Redesigning a Minibinder Against a Uracil-DNA Glycosylase-Like Protein

A surface that mixes alanine, proline and aromatic rings with scattered charges poses a problem of fit: a binder must shield the nonpolar groups from water without crowding them or burying an unpaired charge. The target here, a uracil-DNA glycosylase-like domain-containing protein, presented such a surface to a helical minibinder of 86 residues.

Target sequence: MLRGFPPVAAADTHTLILGSFPGEASLAATQYYAHPRNQFWRLLGAVLDEPLAELAYDERLRRVLAHGIGVWDVLAACTREGSLDAAIRNASPNDFASLRAHAPKLAKVCFNGKTAGRFAPVIGAAGYATLVLPSSSPANAMLSFDQKLRLWRDILT

Starting binder: MSILEKFVEVAEEQGIIPSEKTKKLKEEFSEVVNKVMKKDDPKIDFIADSQLFKLFMKLIINEDNEEQIEKILEEGIKELKELLKQ

The predicted pose of the binder on its target:
């Protein structure tokens, strides 16, 4: 049984970015989006005008939180062979009700990829604005970096 | 519209609650949700919203597994019925 990470969020967090579940590199490093070819930190850095990919991980989290942005995943636990979302089995969701206590100002939830995006209607029914983003995963070869970035800039709108 | 009504609307739009092997459970689920809504009690509504949120998350995760859908609905019905005892 694989277990994901706790949310990165604060009392002033207004926007949360949800992935599906950490990949193998991320689990091994105990860091969100640790795979060197994952574009998450480059994309978010460009959106926030911060050099996130060049910073140490703890400084990335501080900078993201300072912008009112949080990071988490939809799934708390699963079994999986490899890192692909299609291989996820026996999954259980994170406790999103607890977010109201951690981040009472949360108003918007963005989904990093289509797997996480399956949950946008339920999150929207709970009262949050929702946005499904093209995945930052290296497996997403459908869009160039610049095409993804244009869509990712809507995190701030 | 209440948050409970919004969750029911989303479930209908997404086809989350299948009708075939789970018809009885779907009917029982609808009845329990309606009873919770009739209470019109903010404390009960708050708890029920959280329980329904978890339930629909699990239904999405397991949308291709009818045995798991049945178990999720059974447990959700049980939880909502226990809430009505308060």
């Amino acid at each position: 049984m694989l277990r994901g990470f706790p949310p990165v969020a604060a009392a002033d967090t207004h926007t949360l970015i949800l992935g599906s579940f950490p990949g193998e590199a991320s689990l091994a490093a105990t860091q969100y989006y640790a795979h060197p070819r994952n574009q998450f930190w480059r994309l978010l850095g460009a959106v926030l005008d911060e050099p996130l990919a060049e910073l140490a991980y703890d400084e990335r989290l501080r900078r993201v939180l300072a912008h009112g942005i949080g990071v988490w995943d939809v799934l708390a636990a699963c079994t999986r062979e490899g890192s692909l979302d299609a291989a996820i089995r026996n999954a259980s969701p994170n406790d999103f009700a607890s977010l109201r206590a951690h981040a009472p100002k949360l108003a918007k939830v963005c989904f990093n990829g289509k797997t996480a995006g399956r949950f946008a209607p339920v999150i929207g029914a709970a009262g949050y604005a929702t946005l499904v983003l093209p995945s930052s995963s290296p497996a997403n070869a459908m869009l160039s970096f610049d095409q993804k970035l244009r869509l990712w800039r809507d995190i701030l709108t | 519209m209440s948050i409970l009504e919004k969750f029911v609307e989303v479930a209908e739009e997404q086809g989350i609650i299948p009708s075939e092997k789970t018809k009885k459970l779907k009917e029982e689920f609808s009845e329990v949700v309606n009873k919770v809504m009739k209470k019109d009690d903010p404390k009960i509504d708050f708890i029920a919203d959280s329980q329904l949120f978890k339930l629909f998350m699990k239904l999405i995760i397991n949308e291709d597994n009818e045995e798991q859908i049945e178990k999720i609905l059974e447990e959700g019905i049980k939880e909502l019925k226990e809430l009505l005892k308060q």

All structures and binding effects described here were calculated, and would have to be confirmed by experiment. Each variant was made from the incumbent, the best design up to that point, and substitutions always refer to the binder.

1. Phe7Tyr + Ser50Thr added a hydroxyl in helix 1 and a methyl group in helix 3. Neither original residue had assignable contacts, because the starting design could not be placed reliably on the target. Predicted affinity was essentially unchanged, and the starting design remained the incumbent. The variant's position was also uncertain, leaving no contacts to interpret.

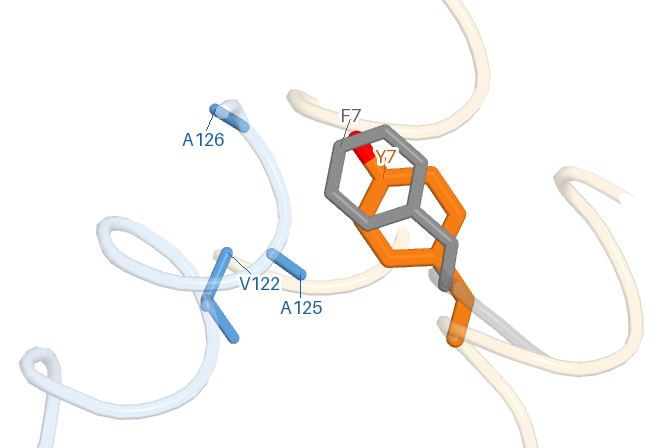
Phe7Tyr is shown with the old side chain in gray, the new one in orange, and target residues Val122, Ala125 and Ala126 in blue. Throughout, dashed lines are the polar contacts of just the one model drawn; the text counts only contacts that most of the models share.

2. Gln14Met + Ile60Val replaced an amide in helix 1 with a thioether and shortened a side chain in helix 3, again at positions without known partners. The calculation favored the pair, which became the incumbent. Val60 lay against target Arg118 and Phe119, and its backbone formed a hydrogen bond to that arginine, while Met14 found no consistent partner. The smaller valine may have let helix 3 settle onto the target, although the two substitutions were not tested separately.

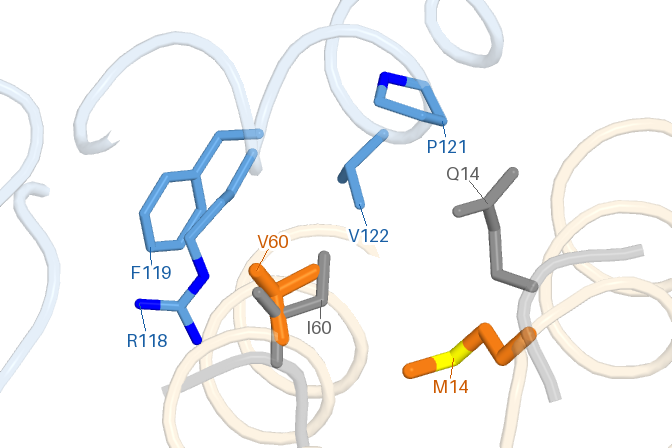
Ile60Val and Gln14Met are shown with target Arg118, Phe119, Pro121 and Val122.

3. Phe7Leu exchanged the ring resting on target Ala125 for a smaller, branched side chain. This was predicted to impair binding. Leu7 still reached Ala125, and binder Lys58 gained a contact with target Pro93, so the contacts alone did not explain the loss.

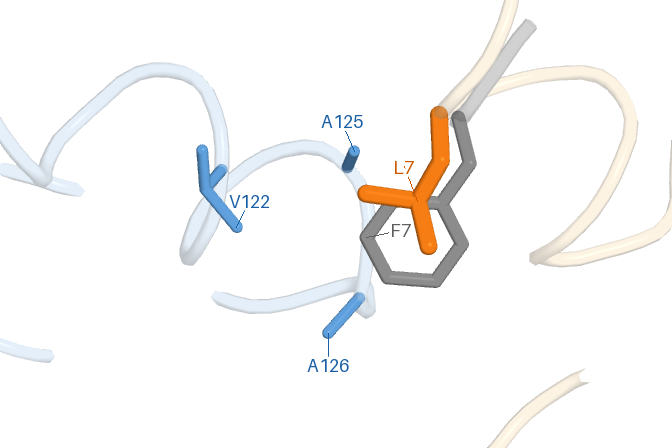
Phe7Leu appears beside target Val122, Ala125 and Ala126.

4. Phe7His + Ile61Thr made two nonpolar positions more polar. Phe7 had touched target Ala125, and Ile61 had nestled among target Leu75, Ala91, Ser92, Pro93 and Phe119. Predicted affinity fell. No reliable binding geometry emerged, perhaps because polar groups are costly to strip of water against a largely nonpolar surface. Either substitution could have been responsible.

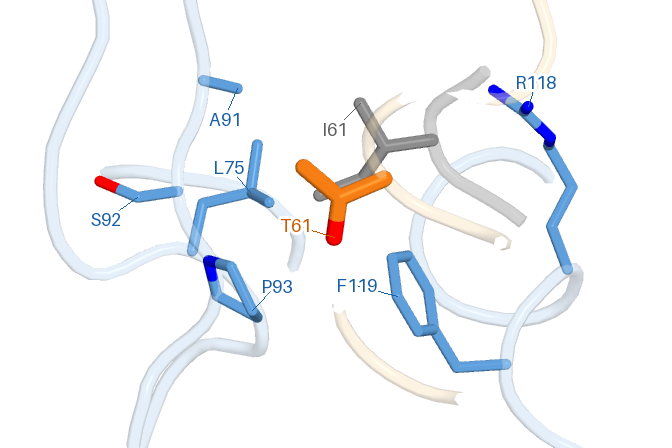
Ile61Thr is shown among target Leu75, Ala91, Ser92, Pro93 and Phe119.

5. Val60Arg + Ile61Phe enlarged adjacent residues, the first in contact with target Arg118 and Phe119, the second with the patch around target Leu75 and Pro93. The variant was expected to be a much weaker binder, and its position on the target was unresolved. Repulsion between the new arginine and target Arg118, or crowding by the new ring, could account for this.

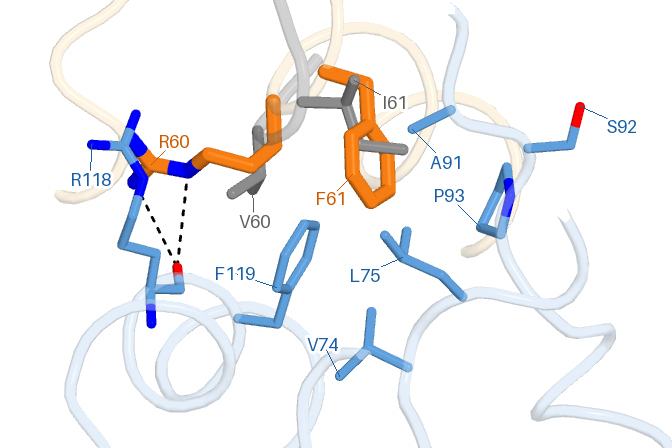
Val60Arg and Ile61Phe are drawn with target Leu75, Pro93, Arg118 and Phe119.

6. Lys6Trp + Phe53Trp introduced two indole rings. Lys6 had leaned on target Ala125, and Phe53 on target Phe96, Val122, Ile123 and Ala126. The calculation disfavored the pair and gave no dependable arrangement of the complex. One or both rings may have been too bulky for the space available.

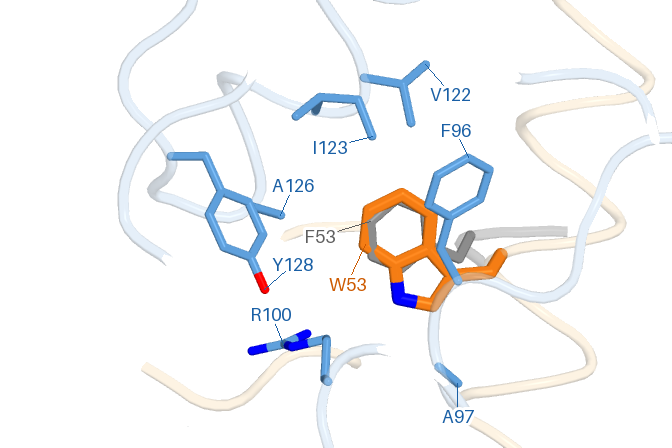
Phe53Trp appears with target Phe96, Val122, Ile123 and Ala126.

7. Met57Asp put a carboxylate in helix 3, where methionine had met target Pro93, Phe96, Phe119 and Val122. It was predicted to destabilize the complex severely, and the binder lost its defined placement. The likely cause was a short, charged side chain facing nonpolar residues that offered nothing to replace its hydration.

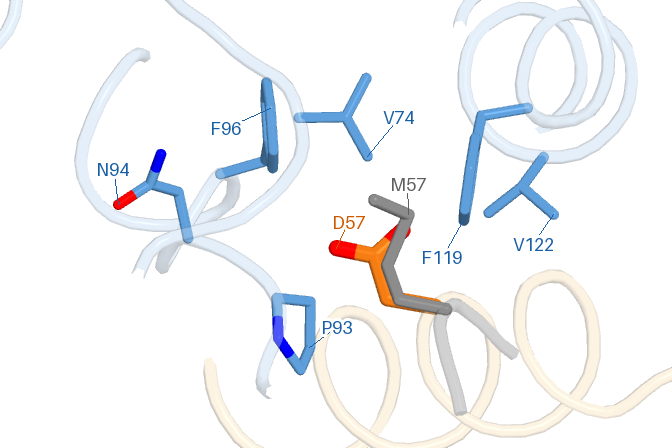
Met57Asp, overlaid on the earlier design's pose, is shown with target Pro93, Phe96, Phe119 and Val122.

8. Phe7Leu + Phe53Tyr removed the ring beside target Ala125 and added a hydroxyl to the ring facing target Phe96, Val122, Ile123 and Ala126. Predicted affinity fell, and no new contacts could be assigned. Since Phe7Leu had been disfavored alone, it may have been enough to cause this result.

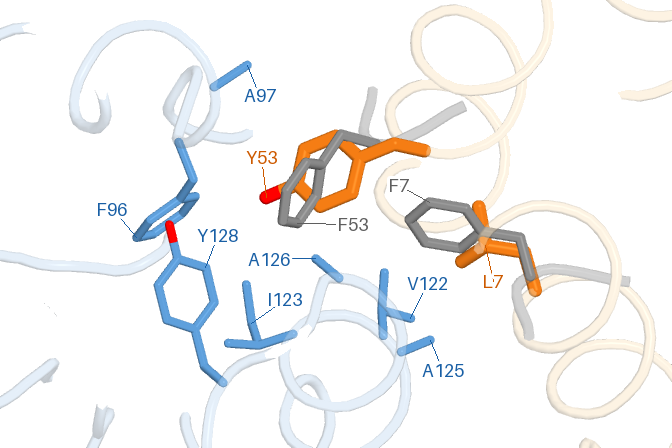
Phe7Leu and Phe53Tyr are shown near target Phe96, Val122, Ala125 and Ala126.

9. Ser50Phe + Met57Leu enlarged a serine that only grazed target Ala97 and introduced a branch into the side chain lying against target Pro93, Phe96, Phe119 and Val122. The calculation strongly disfavored the variant and left its orientation uncertain. Leucine may have lacked the reach of methionine, or the ring at position 50 may have obstructed the approach.

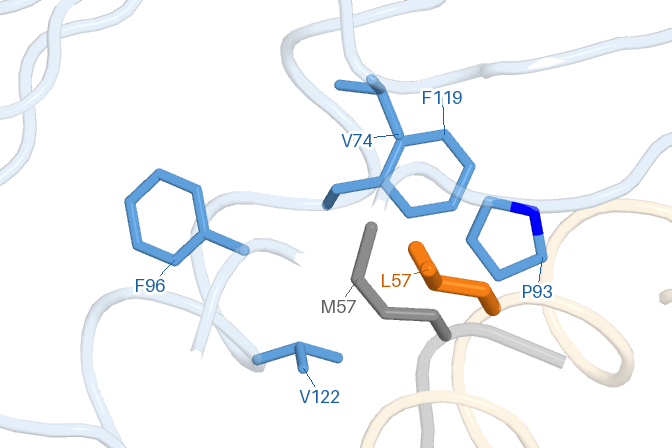
Met57Leu is drawn with target Pro93, Phe96, Phe119 and Val122.

10. Phe53Tyr, now alone, modified the ring that contacted target Phe96, Val122, Ile123 and Ala126. Predicted affinity stayed about level, and the incumbent was retained. Tyr53 formed a hydrogen bond to the backbone of target Phe96 and still touched that residue and Val122, but no longer Ile123 or Ala126. The polar gain plausibly offset the lost packing.

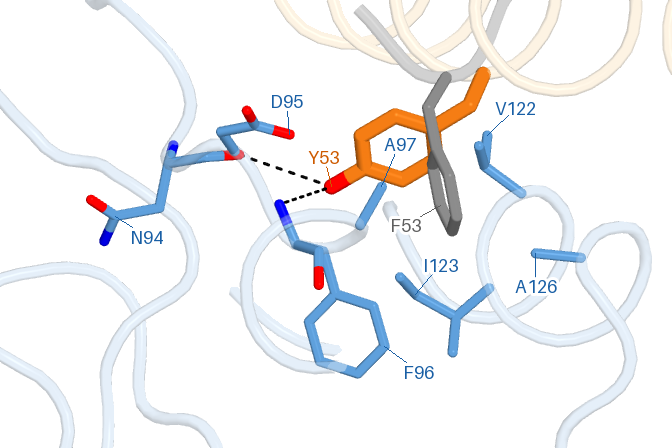
Phe53Tyr appears beside target Phe96, Val122, Ile123 and Ala126.

11. Val60Leu lengthened the residue seated on target Arg118 and Phe119. This variant was expected to be a weaker binder, and it had no well-defined bound position. Together with the earlier isoleucine and arginine designs, it suggested that position 60 had little room for anything larger than valine.

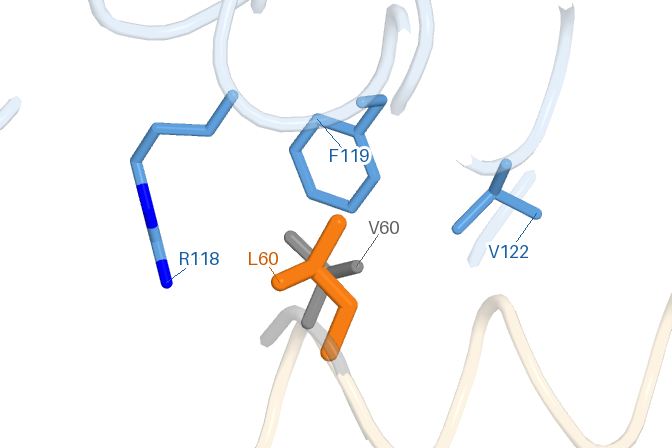
Val60Leu is shown with target Arg118, Phe119 and Val122.

12. Ile3Met + Met57Phe changed an isoleucine that merely brushed target Ala125 and the methionine facing target Pro93, Phe96, Phe119 and Val122. The pair was predicted to stabilize the complex and became the incumbent. Phe57 kept those partners and added target Ile123, while Met3 reached target Arg100 and Ala126. Binder Phe53 traded target Ile123 for Arg100, and binder Lys58 met target Pro93. A phenyl ring probably suited the aromatic surroundings of position 57, but Met3 may also have contributed.

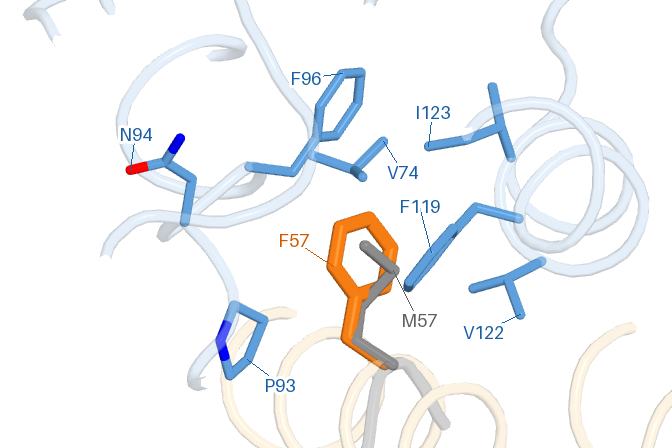
Met57Phe is shown among target Pro93, Phe96, Phe119, Val122 and Ile123.

13. Phe57Trp expanded the ring lodged against target Pro93, Phe96, Phe119, Val122 and Ile123. Predicted affinity fell sharply, and the binder could no longer be positioned with confidence. A space that accepted methionine or phenylalanine apparently could not accommodate the larger indole.

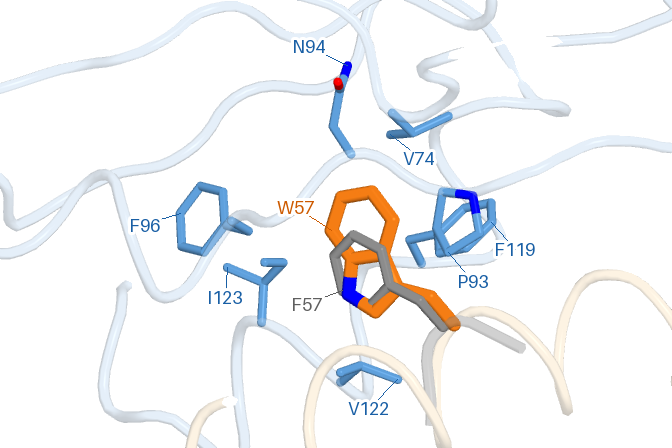
Phe57Trp is drawn with target Pro93, Phe96, Phe119, Val122 and Ile123.

14. Phe57Leu + Ile61Gln removed the ring from that same nonpolar cluster and placed an amide where isoleucine had touched target Leu75, Ala91, Pro93 and Phe119. The combination was predicted to impair binding greatly, and yielded no trustworthy interface. Poorer filling at position 57 and a buried polar group at 61 were both plausible causes, though neither was isolated.

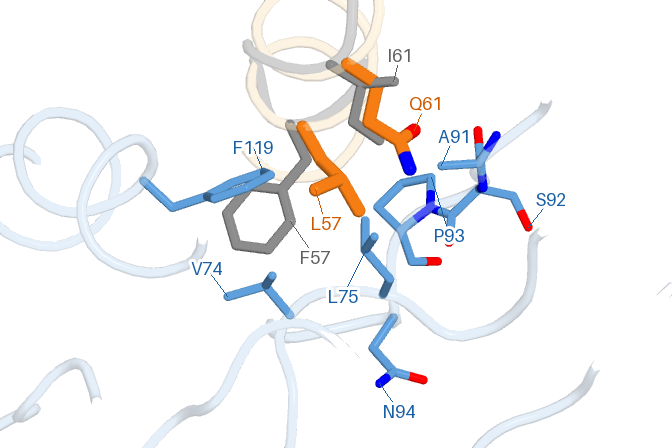
Phe57Leu and Ile61Gln, overlaid on the earlier design's pose, appear with target Leu75, Ala91, Pro93 and Phe119.

15. Val10Ala trimmed two methyl groups from a helix 1 residue that abutted target Pro121. Predicted affinity rose markedly, and the variant became the incumbent. Ala10 still touched Pro121, and binder Phe7, Met14 and Phe46 gained contacts with target Ala126, Pro121 and Ala97, respectively. Binder Met3 lost target Arg100, and binder Phe53 lost target Val122. The smaller side chain probably let helix 1 sit closer, with adjustments spreading across the interface.

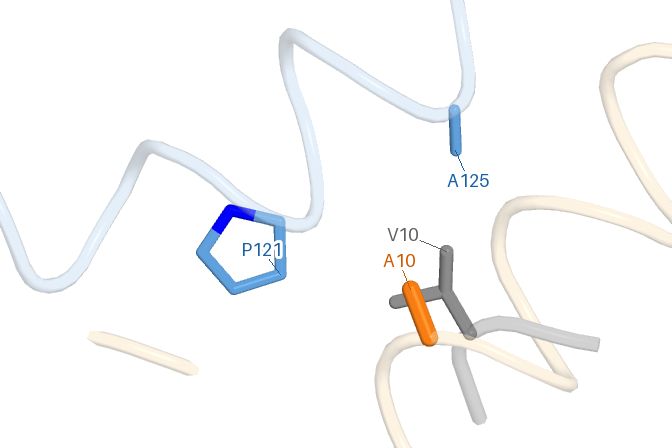
Val10Ala is shown beside target Pro121 and Ala125.

The best design overall carried Ile3Met + Val10Ala + Gln14Met + Met57Phe + Ile60Val. It had a confidently modelled interface and was expected to be a far stronger binder than the starting design.

Final binder: MSMLEKFVEAAEEMGIIPSEKTKKLKEEFSEVVNKVMKKDDPKIDFIADSQLFKLFFKLVINEDNEEQIEKILEEGIKELKELLKQ

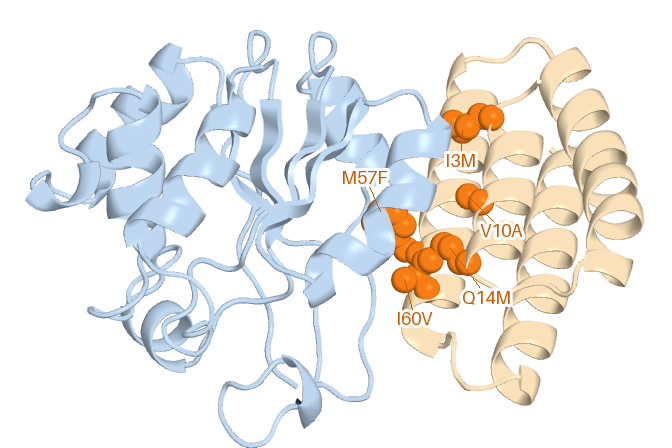
The final complex is shown with the target in pale blue, the binder in pale orange, and the side chains that differ from the start as orange spheres.

Against this target, the predictions favored a nonpolar face with closely matched side-chain sizes. Binder helix 3 carried the core, with phenylalanine or tyrosine at position 53 beside target Phe96, and phenylalanine at 57 against target Phe96 and Phe119. A compact valine at 60 and an isoleucine at 61 covered the region from target Arg118 to Leu75. On helix 1, the calculation preferred phenylalanine to leucine at 7, and a small alanine at 10 opposite target Pro121, with binder Met3 and Met14 extending the contact. Polar links completed the model, although their contributions were not isolated: a hydrogen bond from binder Ser50 to target Asp95, and a salt bridge from binder Glu63 to target Arg118.

The predictions argued most directly against aspartate or tryptophan at 57 and leucine at 7 or 60. From paired substitutions only, they also cautioned against leucine at 57, polar or aromatic residues at 61, histidine at 7, arginine at 60, and added bulk at 6, 50 or 53.